Client: The target is an AraC-type arabinose-binding/dimerisation domain-containing protein from Paenibacillaceae, possibly just one domain of it: MKLFNLESHLHEKDKYMAPLTAFEKTKVVQIQLTAGNGIPDHMANADLLIVVQKGIVVFEVAGERVELTPSQMLYMEPKEQHSLQAVDDVELLLIRVER

The starting nanobody, numbered sequentially along its chain, is: EVQLLESGGGLVQAGDSLRLSCAASGRTSRIATMGWFRQAPGKEREFVAAINLLIDITYYADSVKGRFTISRDNAKNTVYLQMNSLKPEDTAIYYCAAERDFYYGDYYRPSDFDYWGQGTQVTVSS

In silico complex, binder last:
């Protein structure tokens, strides 16, 4: 059993991204952005799940905009183009599963 | 704690292609970004390309966009730089670099990278 404490780094960084854990074909990544910051358009060759811990982030996926809150989870298929921009300070987890 | 080993450099003619490799060893699980810098004689080390290993986003200097491609092989902890349509201006020592634990918004500064290889020479004759 492993317990992960999810701490904010936004008091010292505008953007934070680090691996939290990995097993088999799965990698869990912490991503944190101060309001107005984002990650430009890109794609991954993996299934992606996004869970928001705190804040609101807007994703643009294949030209479609989605506002993601802590009460929602986003799934993206491999090679779907996407970008994201924080509306307020956001803390999220990215779970990527390689096929 | 992380070691980077470049290979694939050499002497080629303008218009040729080369593929550089950078193998990472040691405590690589914390590496977030790997990339390439180059240094021509009498010039400062300049950014060429980088890939974020956590989300697969890539960055390129304007001077190499459309000609160079950075990619990776997770099974081998290896990053590649495919260099097409080489020009004499691409002549330089190419350095592999790695950054741990952070996503920086500015991938264009050597000071943002923690680990460096010894470099591999690329020479492009006219």
């Amino acid at each position: 059993m492993k317990l992960f404490n999810l701490e904010s780094h936004l008091h010292e960084k505008d953007k934070y991204m680090a691996p939290l854990t990995a097993f088999e074909k799965t990698k869990v990544v912490q991503i944190q952005l101060t309001a107005g910051n984002g990650i430009p358009d890109h794609m991954a060759n993996a299934d992606l799940l996004i869970v928001v811990q705190k804040g609101i982030v807007v994703f643009e996926v294949a030209g479609e905009r989605v506002e993601l809150t802590p009460s929602q989870m986003l799934y993206m298929e491999p090679k779907e183009q996407h970008s994201l921009q924080a509306v307020d300070d956001v803390e999220l987890l990215l779970i990527r599963v390689e096929r | 704690e992380v070691q980077l080993l470049e290979s694939g450099g050499g002497l080629v003619q303008a218009g040729d292609s080369l593929r550089l490799s950078c193998a990472a060893s040691g405590r690589t699980s914390r590496i977030a970004t790997m990339g390439w810098f180059r240094q021509a004689p009498g010039k400062e080390r300049e950014f060429v390309a980088a890939i974020n290993l956590l989300i697969d986003i890539t960055y390129y200097a304007d001077s190499v966009k459309g000609r160079f491609t950075i990619s990776r092989d997770n099974a081998k902890n290896t990053v590649y730089l495919q260099m097409n349509s080489l020009k004499p201006e691409d002549t330089a020592i190419y350095y592999c670099a790695a950054e741990r634990d952070f996503y920086y918004g500015d991938y264009y500064r050597p000071s943002d990278f923690d680990y460096w290889g010894q470099g591999t020479q690329v020479t492009v004759s006219s």

What does the site look like?

Consultant: The structures and binding effects here all come from computation, with nothing measured. The target offers a largely nonpolar patch around M17, A18, P19, V29 and I39, bordered by P40, H42 and the basic K13, K15 and R96. The binder meets it with L54, I55, D56 and I57 in CDR2, F102 and Y103 in CDR3, and R30 in CDR1. Changes always refer to the binder, and each round is compared with the parent sequence, the best design so far.

Client: What happens with L54V, F102Y and Y103D?

Consultant: The round is computed to be unfavorable. In the parent, L54 rests on target M17, A18, P19 and V29, F102 on K13 and Y16, and Y103 on K15 and M17. The variant has no reliable placement, so lost nonpolar contact is only a possible cause. The parent sequence stays.

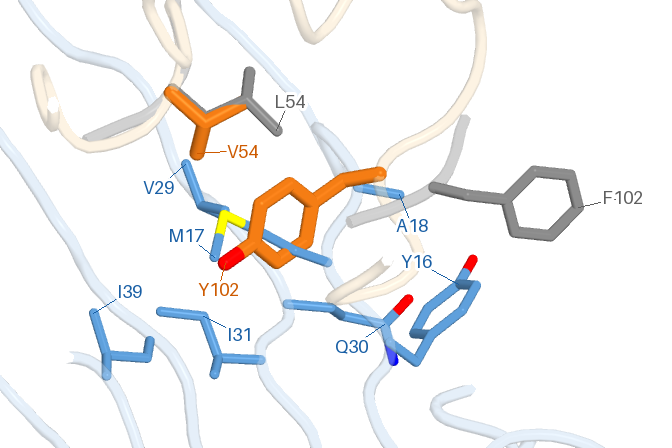
L54V and F102Y laid onto the parent's pose near target Y16, M17 and V29, with old side chains gray, new ones orange and target residues blue. Each close-up shows one of several predicted models, with close polar atoms joined by dashes; only those that persist from model to model count as bonds in the text.

Client: And R30K, L54F and I57G?

Consultant: These are predicted to destabilize the complex. Binder R30 hydrogen-bonds to the backbone of target P19, and I57 lies against P40 and H42. Lysine has less reach, phenylalanine adds bulk and glycine removes a side chain, but with the binding mode uncertain, none can be singled out.

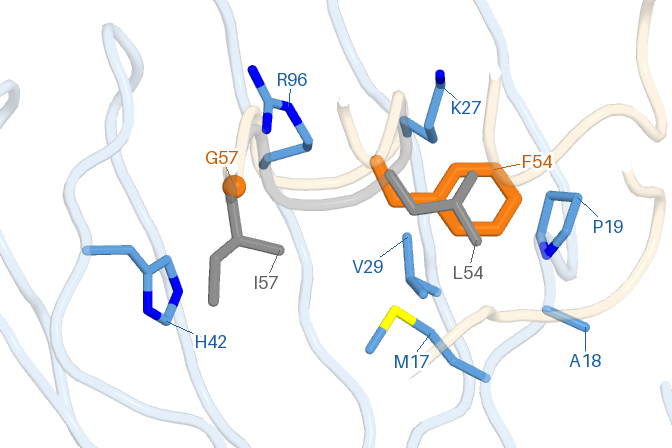
L54F and I57G laid onto the parent's pose near target M17, P19 and H42.

Client: How about D56Y, I57F and Y59I?

Consultant: That variant is inferior by the score and cannot be placed reliably. Tyrosine lacks the charge for D56's salt bridge with target R96, a plausible cost. I57F puts a ring where isoleucine meets P40 and H42, while Y59 has no consistent contact to lose.

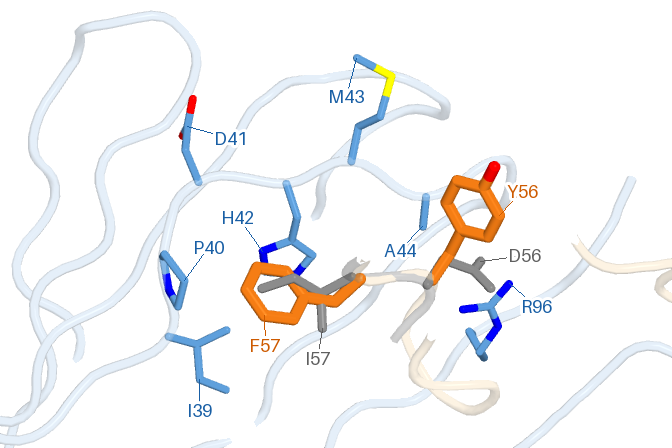
I57F and D56Y laid onto the parent's pose near target P40, H42 and R96.

Client: What do L54D, I55V and D56S do?

Consultant: They are computed to be strongly unfavorable, and no dependable pose emerges. L54D brings charge to a nonpolar patch, I55V shortens the side chain lying against target M17, I39 and H42, and D56S removes the acid facing R96. All three could contribute.

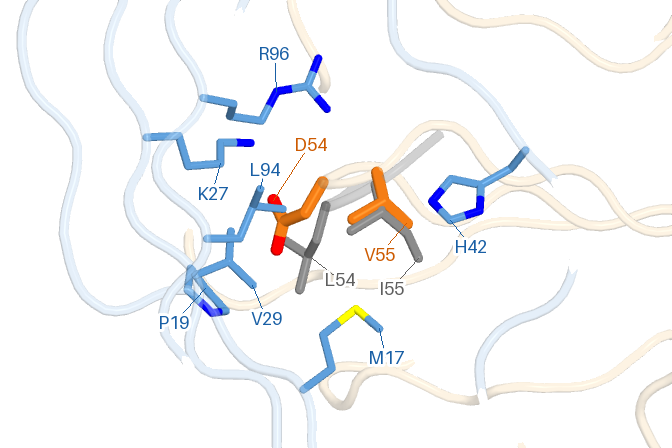
I55V and L54D laid onto the parent's pose near target M17, V29 and H42.

Client: What about Y103R, Y104G and G105D?

Consultant: Together they are predicted to stabilize the complex greatly, and this becomes the parent sequence. Where G105 only grazes target K15, D105 forms a salt bridge with it. R103 gives up the tyrosine's contacts with K15 and M17, which binder F102 now covers, and position 104 has no consistent contact before or after. Framework N74 also reaches target E98. The new charge pair is a likely contributor, though it is not isolated.

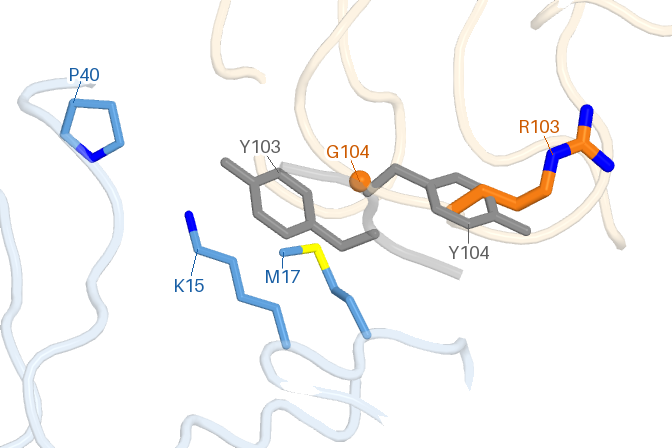
Y104G and Y103R with target K15, M17 and P40.

Client: How do L54W, I55W and I57Y fare?

Consultant: By the score they are far inferior to the new parent. Three aliphatic side chains covering the target from M17 to H42 become large aromatics. Crowding is a reasonable guess, but the pose is too uncertain to show it.

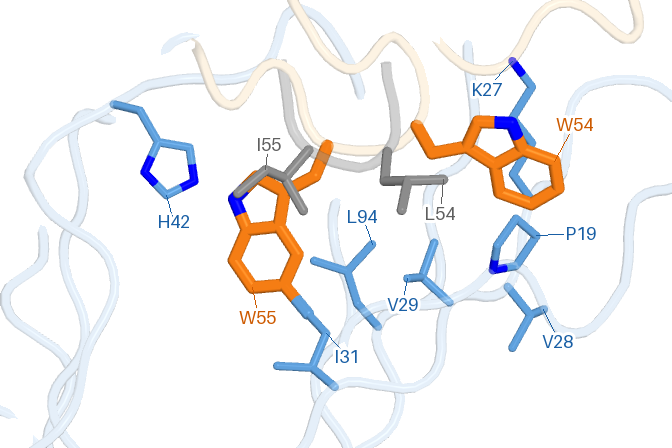
I55W and L54W with target P19, V29 and H42.

Client: And I55H, F102W and D105L?

Consultant: A large destabilization is predicted, with no trustworthy pose. Histidine puts a polar ring where I55 meets target M17 and I39, tryptophan enlarges the group over K15 and M17, and leucine cannot keep the salt bridge to K15.

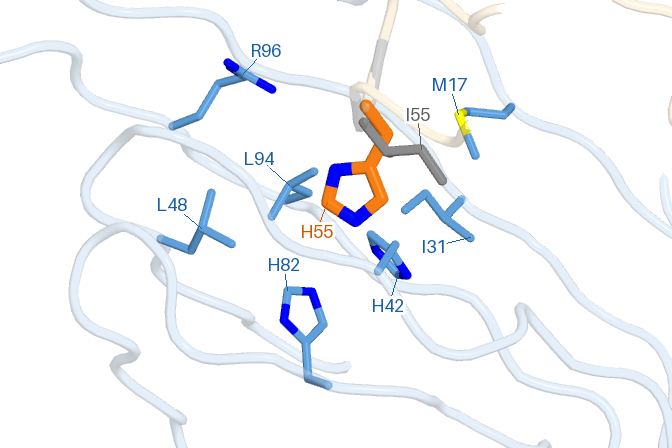
I55H with target M17, H42 and L94.

Client: What comes of L54F, I55L and D105E?

Consultant: This round is computed to be very unfavorable, and the binder's position is unresolved. Both CDR2 residues stay hydrophobic, and glutamate keeps the charge that faces target K15. That suggests shape or reach matters as well as chemical class, at one of these positions at least.

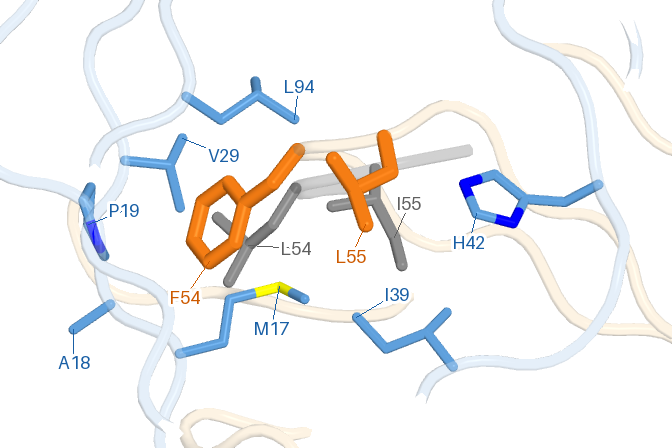
I55L and L54F with target M17, P19 and I39.

Client: Take N52K, L53Q and I57N.

Consultant: The result is much inferior by the score. Binder N52 only brushes target M17, L53 has no regular partner, and I57 covers P40 and H42. These more polar replacements might disturb the shape of CDR2, but no reliable pose is available to confirm it.

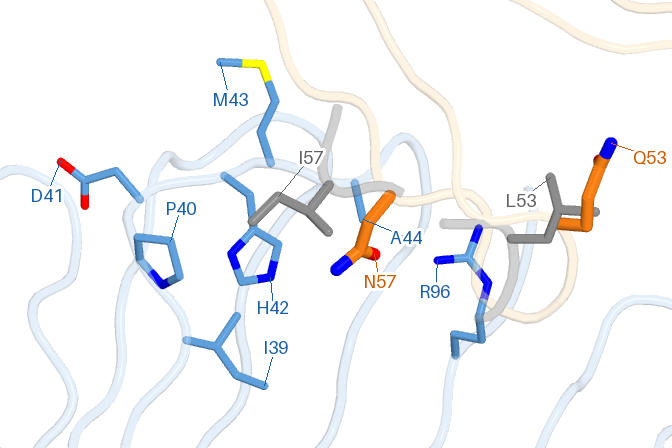
I57N and L53Q with target P40, H42 and M43.

Client: What of D56N, F102W and D105L?

Consultant: They are predicted to destabilize the complex severely, leaving its arrangement uncertain. In the parent, D56 touches target A44 and pairs with R96, while D105 pairs with K15. Neutralizing both acids probably hurts, and the bulkier ring at 102 may add to that.

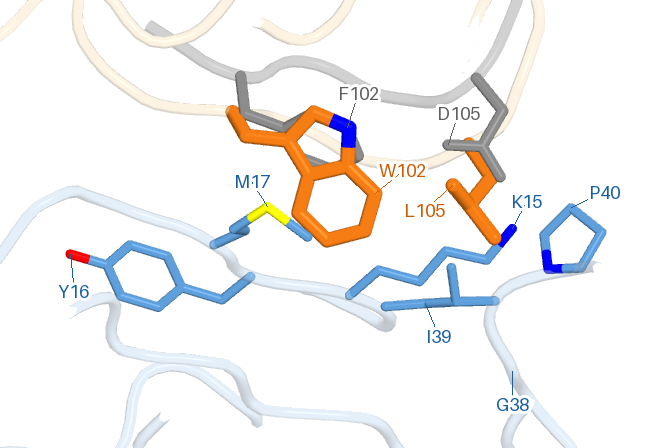
F102W and D105L with target K15, M17 and I39.

Client: And N52V, D56E and F102P?

Consultant: The combination is computed to be highly unfavorable and yields no credible placement. Valine replaces a marginal contact with target M17, and glutamate keeps the charge facing R96 but moves it outward. Proline removes the ring over K15 and M17 and constrains the CDR3 backbone.

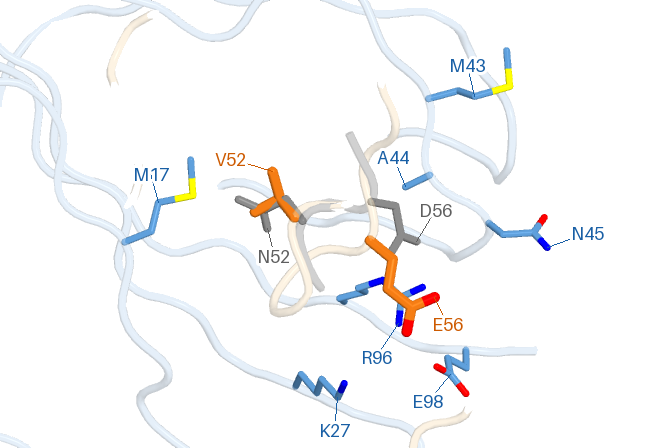
D56E and N52V with target M17, A44 and R96.

Client: How do L54W, I57F and D105Y compare?

Consultant: They are far inferior by the score, without a settled binding mode. Rings replace the aliphatic groups over target P19 and H42, and tyrosine removes the acid paired with K15. Poor fit, lost charge or both could explain it.

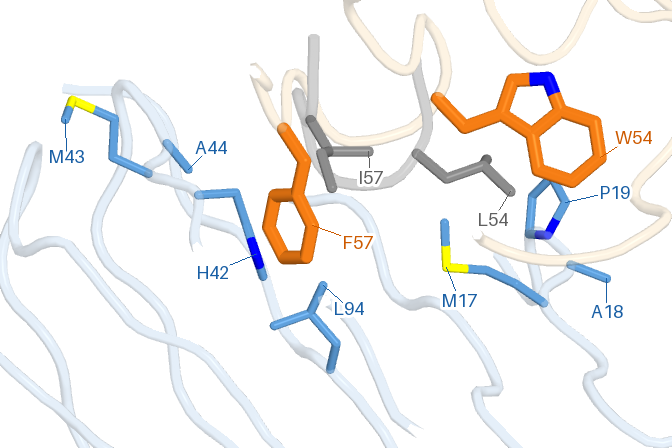
L54W and I57F with target M17, P19 and H42.

Client: What happens with L53S, L54I and I57V?

Consultant: Marked destabilization is predicted, and the pose is again uncertain. L53S alters a residue with no lasting contact, and I57V trims the one over target P40 and H42. L54I merely moves a branch toward the backbone, yet that might spoil the fit against M17, A18, P19 and V29.

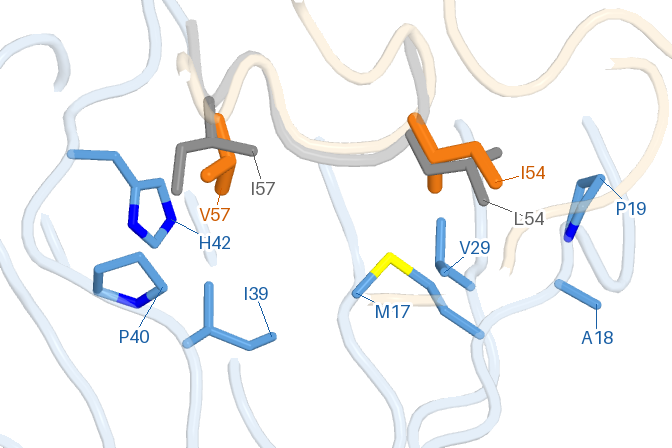
L54I and I57V with target M17, V29 and H42.

Client: And S29Y, N52M and I55Y?

Consultant: These are computed to be strongly unfavorable. Binder S29 and N52 only skim target P19 and M17, respectively, whereas I55 sits against M17, I39 and H42. All three grow and may not fit, though the variant cannot be positioned well enough to tell.

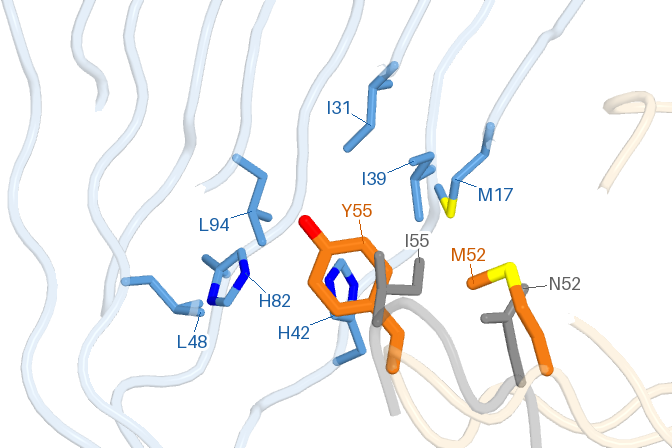
I55Y and N52M with target M17, I39 and H42.

Client: What about D56L, F102Y and D105L?

Consultant: This design is greatly inferior by the score. L56 only grazes target M43, A44 and R96, L105 has no consistent partner, and Y102 keeps M17 but leaves K15. Binder R72 gains a salt bridge with target E98, which apparently cannot make up for losing those to R96 and K15.

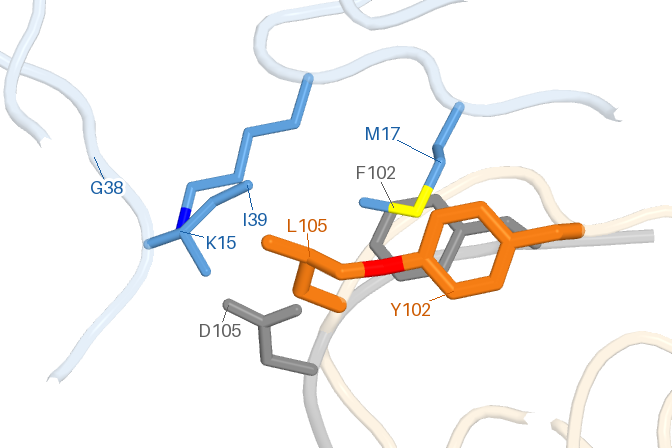
F102Y and D105L with target K15, M17 and I39.

Client: How do I55F, D56Y and F102L turn out?

Consultant: They are predicted to destabilize the complex substantially, and the binder adopts a different pose. F55 keeps target M17 and I39 but trades H42 for K15 and Y16, while L102 leaves K15 and covers M17, I39 and H42. Y56 has no lasting contact, so the salt bridge to R96 is gone. The rearranged packing seems a poor substitute.

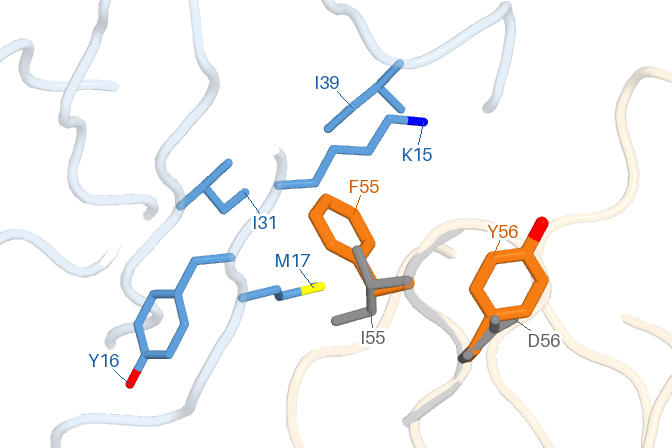
I55F and D56Y near target K15, M17 and I39, with the old binder laid onto the new pose.

Client: And S29R, I57G and F102Y?

Consultant: The round is computed to be roughly neutral, so the parent sequence stays. R29 loses serine's faint contact with target P19, G57 only brushes H42, and binder L54 slips off A18. Y102 retains K15 and M17. Unless the effects cancel, I57's side chain looks dispensable and a hydroxyl at 102 tolerable, pointing to the accompanying changes when I57G or F102Y appeared earlier.

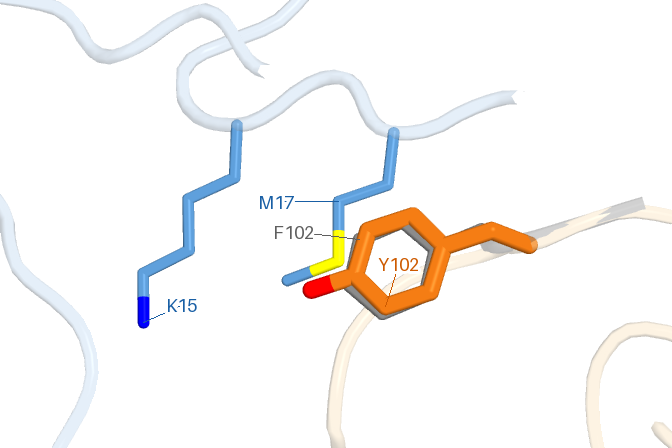
F102Y with target K15 and M17.

Client: What do T33I, D101A and F102I do?

Consultant: Strong stabilization is predicted, and they are carried into the parent sequence. A101 rests against target Y16, where aspartate had no regular contact. I102 exchanges the ring's packing for a backbone-to-backbone hydrogen bond with M17. Binder R103 now pairs with target E12 and lies along K13 and Y16, while I57 leaves P40 and N74 no longer packs against E98. Position 33 stays without a consistent contact. CDR3 appears to settle closer along the target strand, but no single change can take the credit.

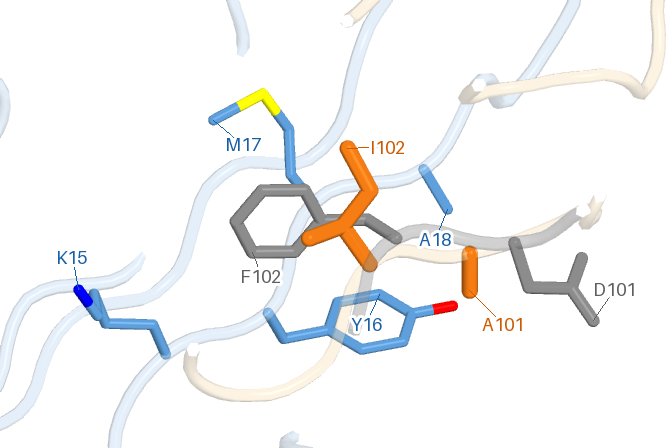
F102I and D101A with target K15, Y16, M17 and A18.

Client: Which design is best overall?

Consultant: The one carrying T33I, D101A, F102I, Y103R, Y104G and G105D. It is far superior to the start by the score, and its interface is predicted with confidence: EVQLLESGGGLVQAGDSLRLSCAASGRTSRIAIMGWFRQAPGKEREFVAAINLLIDITYYADSVKGRFTISRDNAKNTVYLQMNSLKPEDTAIYYCAAERAIRGDDYYRPSDFDYWGQGTQVTVSS

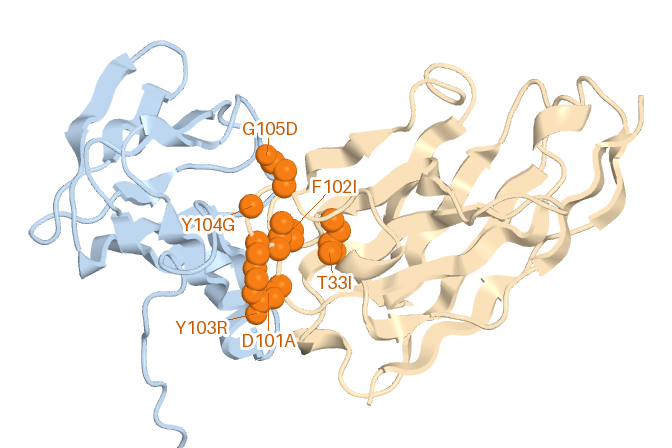
The final complex, with the target pale blue, the binder pale orange and side chains that differ from the start as orange spheres.

Client: So what does this target want from a binder?

Consultant: The predictions favor an aliphatic core in CDR2. Binder L54 covers target M17, A18, P19 and V29 and hydrogen-bonds to R96 through its backbone, I55 covers M17 and I39, and D56 supplies a short acid for R96. Every round altering one of these three fares worse, though always with other changes present. I57, against H42, seems more forgiving.

In CDR3, they favor a loop that follows the target's backbone, with I102 hydrogen-bonded to M17, G104 to K15, and a small A101 against Y16. Complementary charges surround it: binder R103 with target E12, D105 with K15, and D106 with K13. Framework N74 adds a hydrogen bond to E98.

The predictions argue against bulky rings or polar groups at 54 and 55, and against removing the acids at 56 and 105. Even conservative swaps at those four positions deserve caution.